# An antibody Fv against a bacterial DUF2442 protein

The binder covers a patch of β-strands on a bacterial DUF2442 domain-containing protein, along with the polar C-terminal tail that follows them. Nothing here has been made or assayed, and all structures and binding effects are predictions.

Target: MRIAELHPQPDWVLSIVSEDGRVGRFDVTPYLEYEAFEELRDHGEFIKVINGGYFVEWECGADLSADTIEAQWKVVGKAEQQNTV

Starting antibody: VH: EVQLVESGGALVQPGRSLRLSCAASGFSFSVSSMHWVRQAPGKGLEWVSGINNDGSKTGYADSVKGRFTISRDNAKNSLYLQVNSLRAEDTALYYCVKGGIIVPDESDSFIYTNYWGQGTLVTVSS VL: DIVMTQFPLSLPVTPGEPASISCRSSQSLLDDDGYYYLDWYLQKPGQSPQLLIYLASYRDSGVPDRFSGSGSGTDFTLKISRVEAEDVGVYYCMQSLKPRTFGQGTRLEIK

Co-folded model of the target and the binder:
């Protein structure tokens, strides 16, 4: 999966639009118990997430592959398609 | 911030052609469907044409089939409408419209919105 | 094409009064994903249309909660619980299940 848009949410969720048009929500909360991610318990650090296309990363060194996200995310929507074809 | 800027509208004689353009920014253009919607002076909204994200699928209103061609260039973040064989009834303000990202959850609605440009005016008069 | 019929076409209201606009489609707007592909737009005087409601009942970002959408199948309603002066304009329903078609518009005015 390649990530087209990345939107951090107040509840430690990443709202993600994939390049193929799927929209999903990925809950980062379970990761906050791991040492590499503990700085993200500060929401101000969580929102500084960077879209790497095939991964997401934070300045603190935490990262998640797009494949890991795709395996666990909840698909909740899709980009509006041209409905007339 | 999403921006859609239409151009190419003009005053032309019947039977002439125009190329309408829409420059897009502030969103991932290549994942969105794009549309042209027109509004004749003092009239309602009419969908004219639509194109899916990669341009592999297009649609047209019956009133413009065979005369209008929609296209997109995802490398340039641009949408186009070639309008041929123009008639008096094609006189309208032509809007560029971004398809939304549909999430059935109002708490997330701020991640996406469909957007309309300001329109470009096509006037067909003899 | 799916024909969209709005009523009333003209809706004069007293400020603070509720308003209700109806939209009927010539066929069901239900998709296989379980949602009704019906949007509501407001075009204020001199402006481009703006989305109010998507998927029949979901408010777009920044839309006041006095606006609500409901309905199913072929019959849909937009309600404004208390009309304000800023709500003046033309309201359109639109379906996106098939090639997009709009209703004729409902002009809301203060009387």
């Amino acid at each position: 999966m390649r990530i087209a848009e990345l939107h951090p949410q107040p509840d430690w969720v990443l709202s993600i639009v994939s390049e193929d048009g799927r929209v999903g929500r990925f809950d980062v909360t379970p990761y906050l118990e791991y040492e590499a991610f503990e700085e993200l318990r500060d929401h101000g650090e969580f929102i500084k997430v960077i879209n790497g296309g095939y991964f997401v990363e934070w300045e603190c060194g935490a990262d998640l592959s797009a494949d890991t996200i795709e395996a666990q995310w909840k698909v909740v929507g899709k980009a509006e398609q041209q409905n007339t074809v | 911030e999403v921006q859609l800027v239409e151009s190419g509208g003009a005053l032309v004689q019947p039977g002439r052609s125009l190329r309408l353009s829409c420059a897009a920014s502030g969103f991932s253009f290549s994942v969105s469907s794009m549309h042209w919607v027109r509004q004749a002076p003092g009239k309602g909204l009419e969908w004219v044409s639509g194109i899916n994200n990669d341009g592999s699928k297009t649609g047209y209103a019956d009133s413009v089939k065979g005369r209008f061609t929609i296209s997109r260039d995802n490398a340039k973040n641009s949408l186009y409408l070639q309008v041929n064989s123009l008639r008096a009834e094609d006189t309208a303000l032509y809007y560029c419209v971004k398809g939304g990202i549909i999430v059935p959850d109002e708490s997330d609605s701020f991640i996406y919105t469909n957007y309309w440009g300001q329109g470009t005016l096509v006037t067909v008069s003899s | 094409d799916i024909v969209m019929t709005q009523f009333p076409l003209s809706l004069p209201v007293t400020p603070g009064e509720p308003a209700s606009i109806s939209c009927r489609s010539s066929q069901s707007l239900l998709d296989d994903d379980g949602y009704y592909y019906l949007d509501w737009y407001l075009q204020k005087p001199g402006q481009s249309p703006q989305l109010l409601i998507y998927l029949a009942s979901y408010r777009d970002s920044g839309v006041p909660d006095r606006f609500s959408g409901s309905g199913s199948g072929t019959d849909f309603t937009l309600k404004i619980s208390r009309v304000e002066a800023e709500d003046v304009g033309v309201y359109y329903c639109m379906q996106s299940l098939k090639p997009r078609t709009f209703g004729q518009g409902t002009r809301l005015e203060i009387k």

Residues are numbered sequentially along each chain, not by an antibody scheme. Each round modifies the working design, the best so far, and is compared with it.

## Heavy CDR3 and the C-terminal strand

Round 1 puts leucine in place of heavy Val31, alanine in place of heavy Thr58, tyrosine in place of heavy Ile101 and glutamine in place of light Ser96. Val31 rests on target Glu19, and Ile101 on target Val17, Val23 and Ala79; Thr58 and Ser96 graze target Val85 and Glu80, respectively. The set underperforms in silico and is dropped. No reliable pose emerges, so the cause stays open.

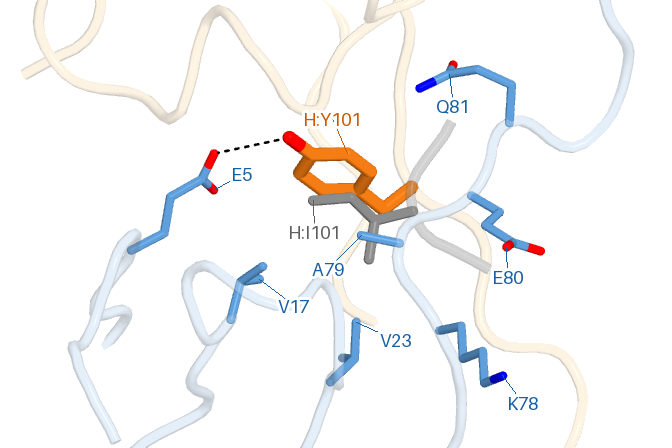
Tyrosine in place of heavy Ile101 near target Val17, Val23 and Ala79, with the old side chain gray, the new orange and the target blue. These views use one predicted model apiece and draw its polar contacts as dashes; the description keeps to bonds found in a majority of the models.

Round 2 tries leucine in place of heavy Ile101, tyrosine in place of heavy Ile102, proline in place of heavy Asp108 and asparagine in place of light Ser96. Ile102 pairs backbones with target Lys78 and leans on Glu80, while Asp108 salt-bridges target Arg25. The modelled interface improves, and all four carry forward. Leu101 holds target Val23 and Ala79, Tyr102 preserves its predecessor's contacts, and Pro108 gives up the salt bridge. Asn96 hydrogen-bonds to target Glu80, a plausible but unisolated contribution.

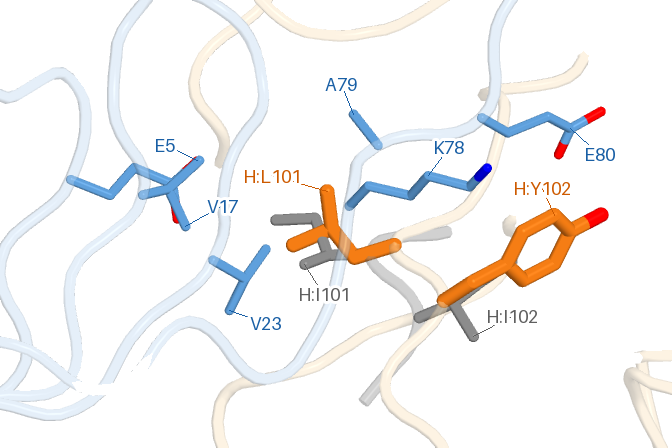
Leucine and tyrosine in place of heavy Ile101 and Ile102, beside target Val23, Lys78, Ala79 and Glu80.

Round 3 places tyrosine in place of heavy Pro104, which only brushes target Val76. The substitution is predicted to boost binding and is kept. Tyr104 pairs backbones with Val76 and lies along target Val76, Gly77 and Lys78, while heavy Asp105 gains a salt bridge to target Arg25. Heavy Val103 and Phe110 lose some packing. Tyrosine probably supplies both a broad ring and the backbone NH that proline lacks.

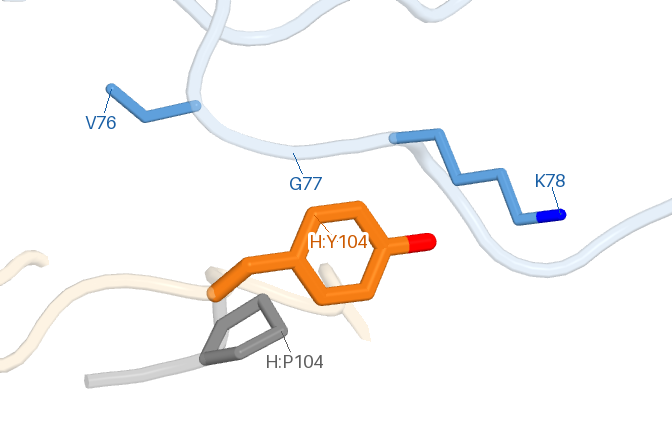
Tyrosine in place of heavy Pro104, beside target Val76, Gly77 and Lys78.

Round 4 changes the heavy chain: leucine in place of Ser33, valine in place of Gly99, glutamate in place of Tyr102 and aspartate in place of Tyr104. Ser33 hydrogen-bonds to target Glu80's backbone, Gly99 skims that residue, and both tyrosines pair with the strand. The combination is computed to be strongly unfavorable, with no dependable pose. Crowding and added negative charge near Glu80 are possible causes.

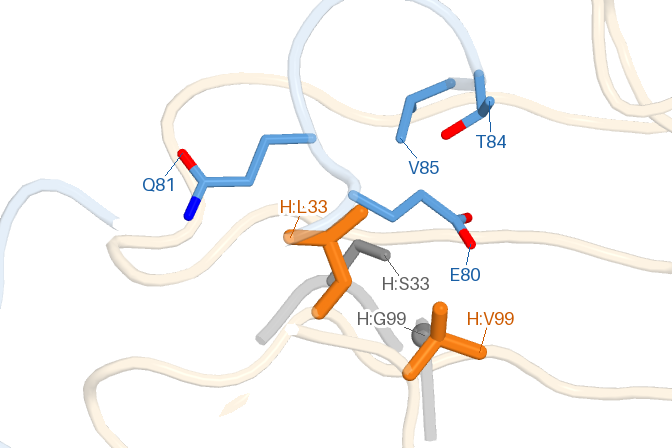
Leucine and valine in place of heavy Ser33 and Gly99, overlaid on the earlier pose near target Glu80 and Gln81.

Round 5 tests tyrosine in place of heavy Asp105, which salt-bridges target Arg25 and touches Val76. Predicted binding diminishes, so aspartate stays. Tyr105 still touches Val76, but the salt bridge disappears and heavy Tyr104 slips off target Lys78. Extra light-chain packing on the tail apparently cannot replace the charge pair.

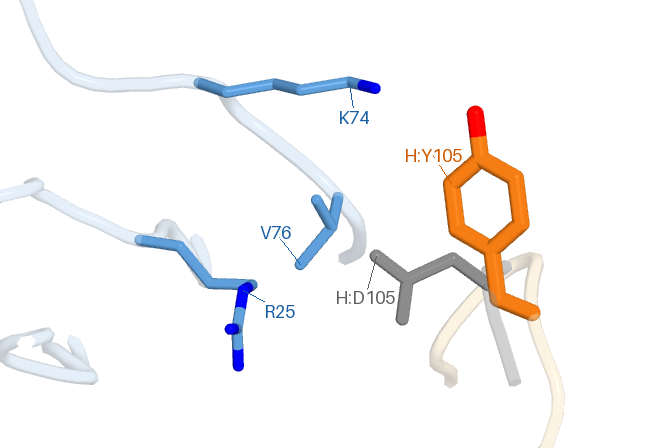
Tyrosine in place of heavy Asp105, near target Arg25 and Val76.

## The tail and the N-terminal strand

Round 6 brings arginine in place of heavy Ser33, the partner of target Glu80's backbone, and histidine in place of light Tyr37, which grazes target Lys78. The modelled interface deteriorates sharply. His37 remains marginal, while Arg33 reaches target Glu80, Gln81 and Val85. However, hydrogen bonds vanish between light Asn96 and target Glu80, and between heavy Ser28 and target Glu5. The long arginine may disturb the surrounding fit.

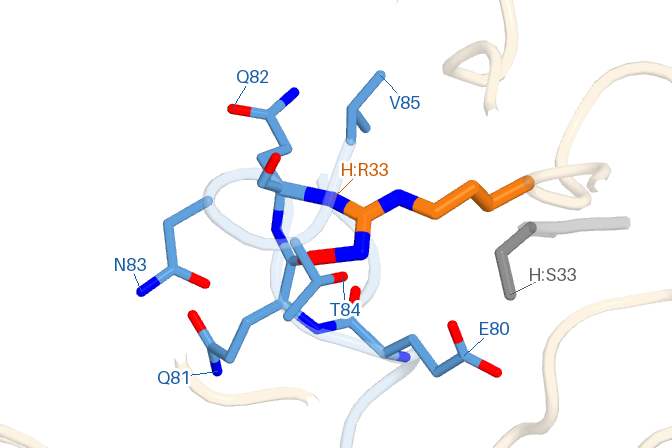
Arginine in place of heavy Ser33, among target Glu80, Gln81 and Val85.

Round 7 uses tyrosine in place of heavy His35, which hydrogen-bonds to target Glu80, and valine in place of heavy Tyr102, which contacts target Lys78 and Glu80. The pair underperforms in silico. Val102 retains those contacts, but Tyr35 finds no stable partner and heavy Tyr104 leaves Lys78. These losses may outweigh new hydrogen bonds from heavy Tyr112 to target Glu5 and His7.

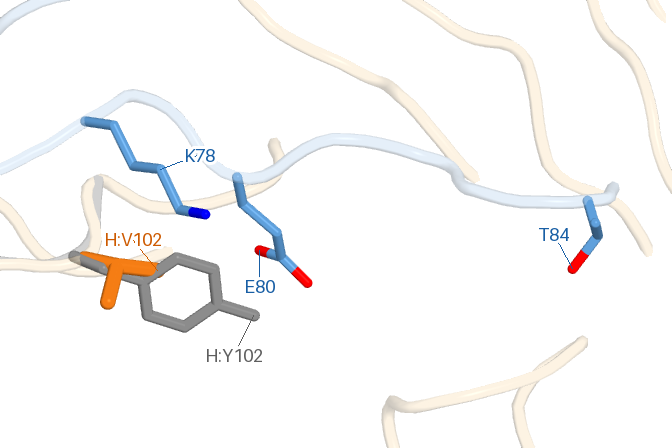
Valine in place of heavy Tyr102, near target Lys78 and Glu80.

Round 8 combines phenylalanine in place of heavy Ser28, tryptophan in place of heavy Val31, glutamine in place of heavy Asp105 and threonine in place of light Leu97. On the target, Ser28 contacts Ala4 and Glu5, Val31 contacts Glu19 and Gln81, Asp105 pairs with Arg25, and Leu97 brushes Asn83. The set is predicted to diminish binding greatly. Both rings touch target Ala4, but hydrogen bonds to Glu5 and Gln81 disappear, as does the Arg25 salt bridge. Added packing seems a poor trade for these polar links.

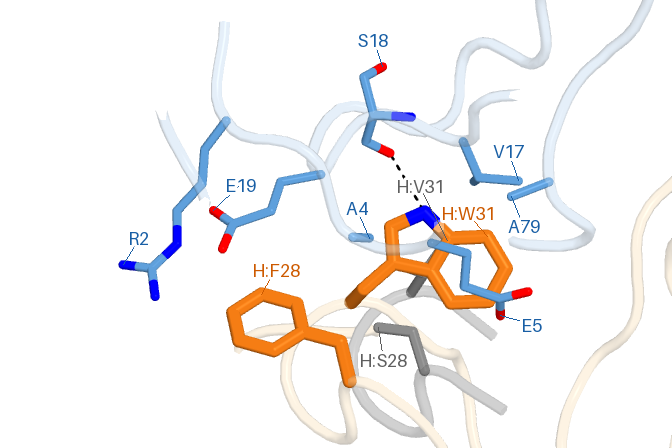
Phenylalanine and tryptophan in place of heavy Ser28 and Val31, near target Ala4, Glu5 and Glu19.

## Heavy CDR3 and its neighboring loops

Round 9 introduces arginine in place of heavy Tyr104, which lines target Val76 through Lys78, and tryptophan in place of heavy Ser107, which skims target Arg25. This is computed to be highly unfavorable, and the complex cannot be placed reliably. Positive charge near Lys78 or tryptophan's bulk could be responsible.

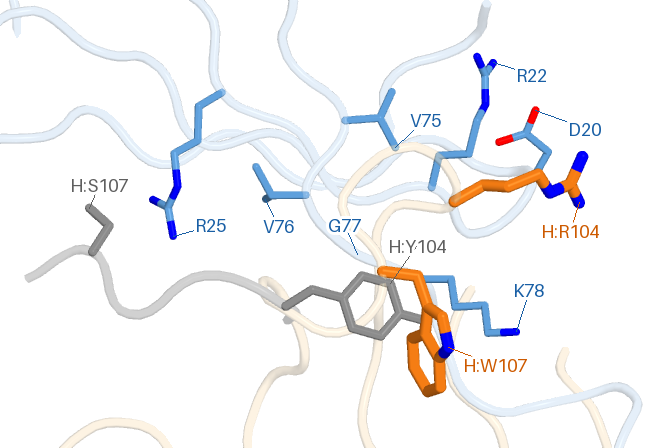
Arginine and tryptophan in place of heavy Tyr104 and Ser107, overlaid on the earlier pose near target Arg25, Val76 and Lys78.

Round 10 has glutamine in place of heavy Asn53, which grazes target Gln81, and tyrosine in place of heavy Val103, loosely adjoining target Val23, Arg25, Val76 and Gly77. The modelled interface deteriorates. Gln53 hydrogen-bonds to target Glu80's backbone, Tyr103 stays loosely engaged, and heavy Phe110 gains packing. These contacts do not explain the decline.

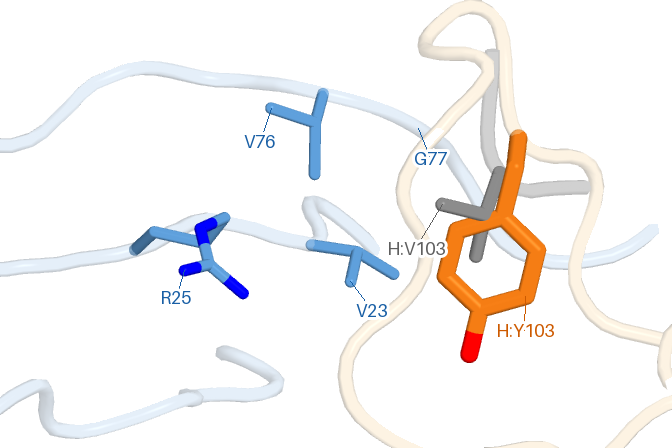
Tyrosine in place of heavy Val103, near target Val23, Arg25, Val76 and Gly77.

Round 11 sets asparagine in place of heavy Tyr104, the partner of target Val76, and phenylalanine in place of light Asp33, which salt-bridges target Lys78. The variant underperforms badly in silico, leaving its pose uncertain. Losing the ring, the charge pair or both may loosen the strand.

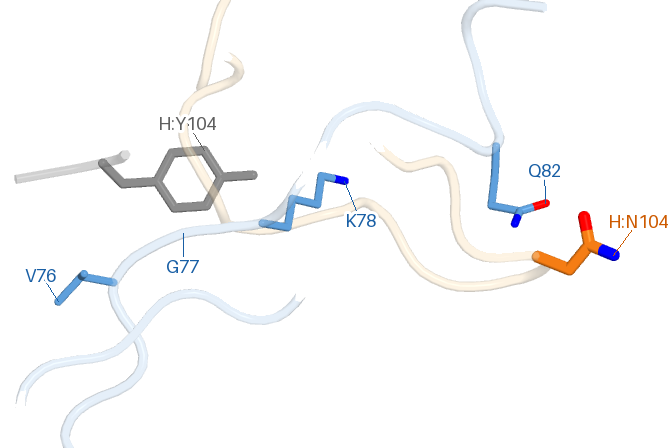
Asparagine in place of heavy Tyr104, overlaid on the earlier pose beside target Val76, Gly77 and Lys78.

Round 12 tries leucine in place of heavy Lys57, which just reaches target Gln82. Predicted binding is essentially unchanged, and lysine remains. Leu57 only brushes target Gln82 and Val85, suggesting a peripheral position.

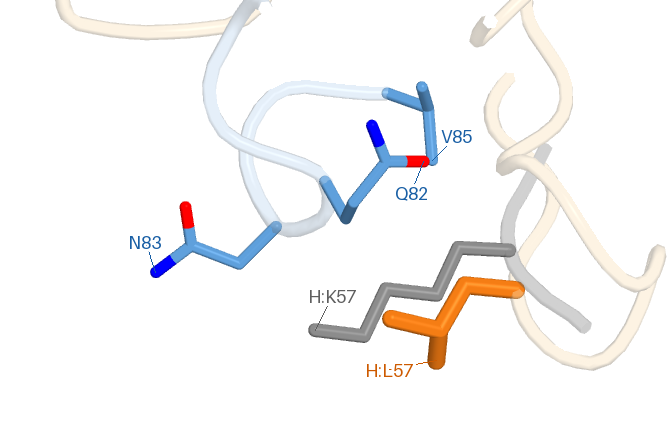
Leucine in place of heavy Lys57, near target Gln82 and Val85.

Round 13 tests aspartate in place of light Asn96, which hydrogen-bonds to target Glu80. The substitution is computed to be strongly unfavorable, and no trustworthy pose results. The side chains are similar in shape, so the likely problem is replacing a hydrogen-bond donor with a negative charge beside glutamate.

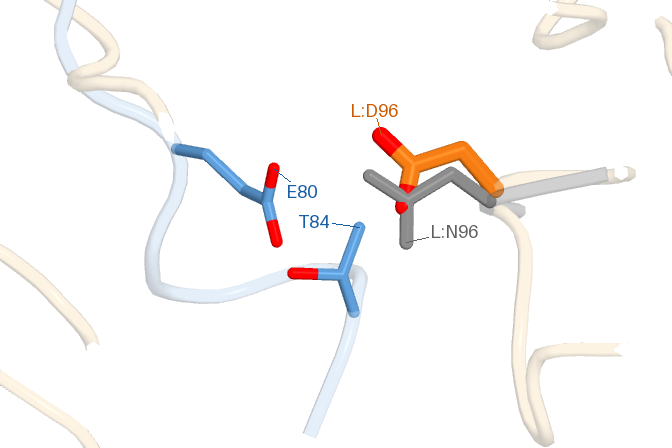
Aspartate in place of light Asn96, overlaid on the earlier pose near target Glu80 and Thr84.

## Heavy CDR1 and the face of the sheet

Round 14 puts tyrosine in place of heavy Ser32, which has no stable target contact, and alanine in place of heavy Ser33, which hydrogen-bonds to target Glu80's backbone. The pair outperforms in silico and joins the working design. Tyr32 hydrogen-bonds to target Glu5 and rests against Glu5 and Ala79, while Ala33 lightly touches the tail. Heavy Ser28 also gains a hydrogen bond to target Ala4. The ring plausibly fills unused space, though neither substitution is tried alone.

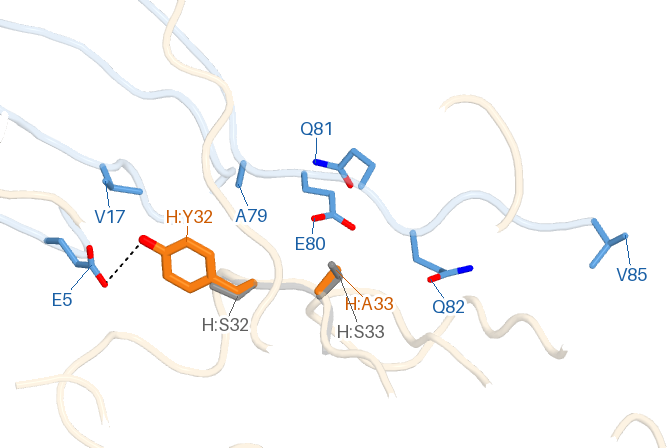
Tyrosine and alanine in place of heavy Ser32 and Ser33, near target Glu5, Ala79 and Glu80.

Round 15 takes proline in place of heavy Ile111, which rests on target His7, and alanine in place of light Asp60, which has no lasting target contact. The modelled interface improves, and both are retained. Pro111 still meets His7, Ala60 stays clear, and heavy Phe110 loses contact with target Gln9. The contacts offer no explanation, though proline might stiffen the loop.

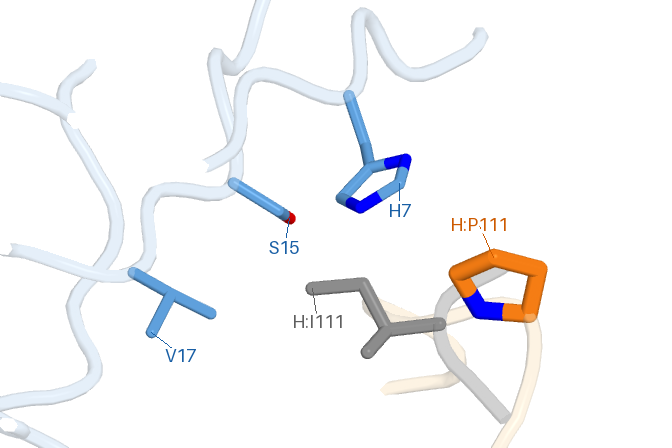
Proline in place of heavy Ile111, near target His7, Ser15 and Val17.

Round 16 has serine in place of heavy Tyr32, isoleucine in place of heavy Leu101, proline in place of heavy Tyr104 and serine in place of light Asn96, all starting residues. On the target, Tyr32 holds Glu5 and Ala79, Leu101 covers Val23 and Ala79, Tyr104 pairs with Val76, and Asn96 bonds to Glu80 and Asn83. The reversal is predicted to diminish binding severely and is discarded. Ser32 disengages, Ile101 keeps only target Val23, and Pro104 and Ser96 lose the hydrogen bonds. These positions probably matter collectively.

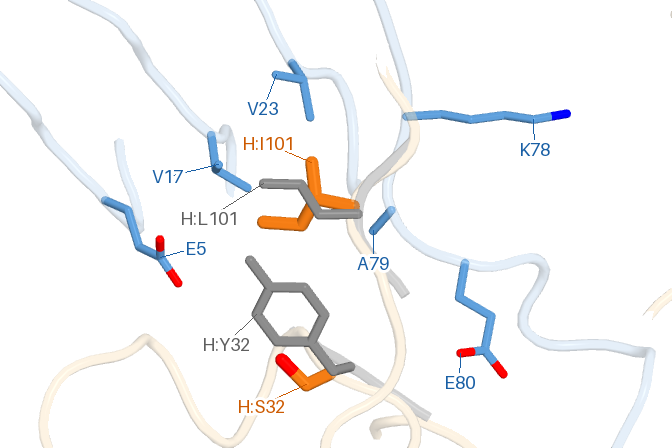
Serine and isoleucine in place of heavy Tyr32 and Leu101, near target Glu5, Val23 and Ala79.

## The whole interface

The best design comes from round 15 and far outperforms the start in silico, with a confidently modelled interface. It carries heavy Tyr32, Ala33, Leu101, Tyr102, Tyr104, Pro108 and Pro111, plus light Ala60 and Asn96.

Final antibody: VH: EVQLVESGGALVQPGRSLRLSCAASGFSFSVYAMHWVRQAPGKGLEWVSGINNDGSKTGYADSVKGRFTISRDNAKNSLYLQVNSLRAEDTALYYCVKGGLYVYDESPSFPYTNYWGQGTLVTVSS VL: DIVMTQFPLSLPVTPGEPASISCRSSQSLLDDDGYYYLDWYLQKPGQSPQLLIYLASYRASGVPDRFSGSGSGTDFTLKISRVEAEDVGVYYCMQNLKPRTFGQGTRLEIK

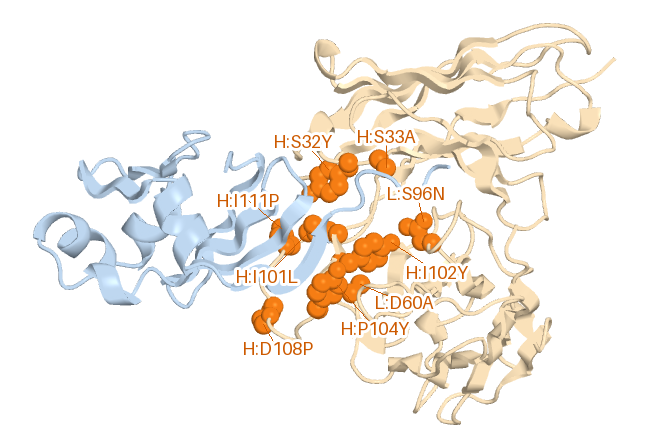
The final complex, with the target pale blue, the binder pale orange and side chains that differ from the start as orange spheres.

The predictions favor a heavy CDR3 whose Gly100, Tyr102 and Tyr104 pair backbones with target Glu80, Lys78 and Val76. Tyrosine is the best residue tried at heavy 104. Target Val23 and Ala79 suit an aliphatic side chain at heavy 101, target His7 takes packing from heavy Phe110 and Pro111, and target Glu5 suits tyrosine at heavy 32 beside a small residue at heavy 33.

They also favor matched polar partners: heavy His35, light Asn96 and light Arg100 around target Glu80, heavy Asp105 opposite target Arg25, and light Asp33 opposite target Lys78. The clearest things to avoid are negative charge at light 96 and loss of the acid at heavy 105. Bulky residues at heavy 28, 31 and 33 and charged or small polar residues at heavy 104 also look unfavorable, though they appear only alongside other substitutions.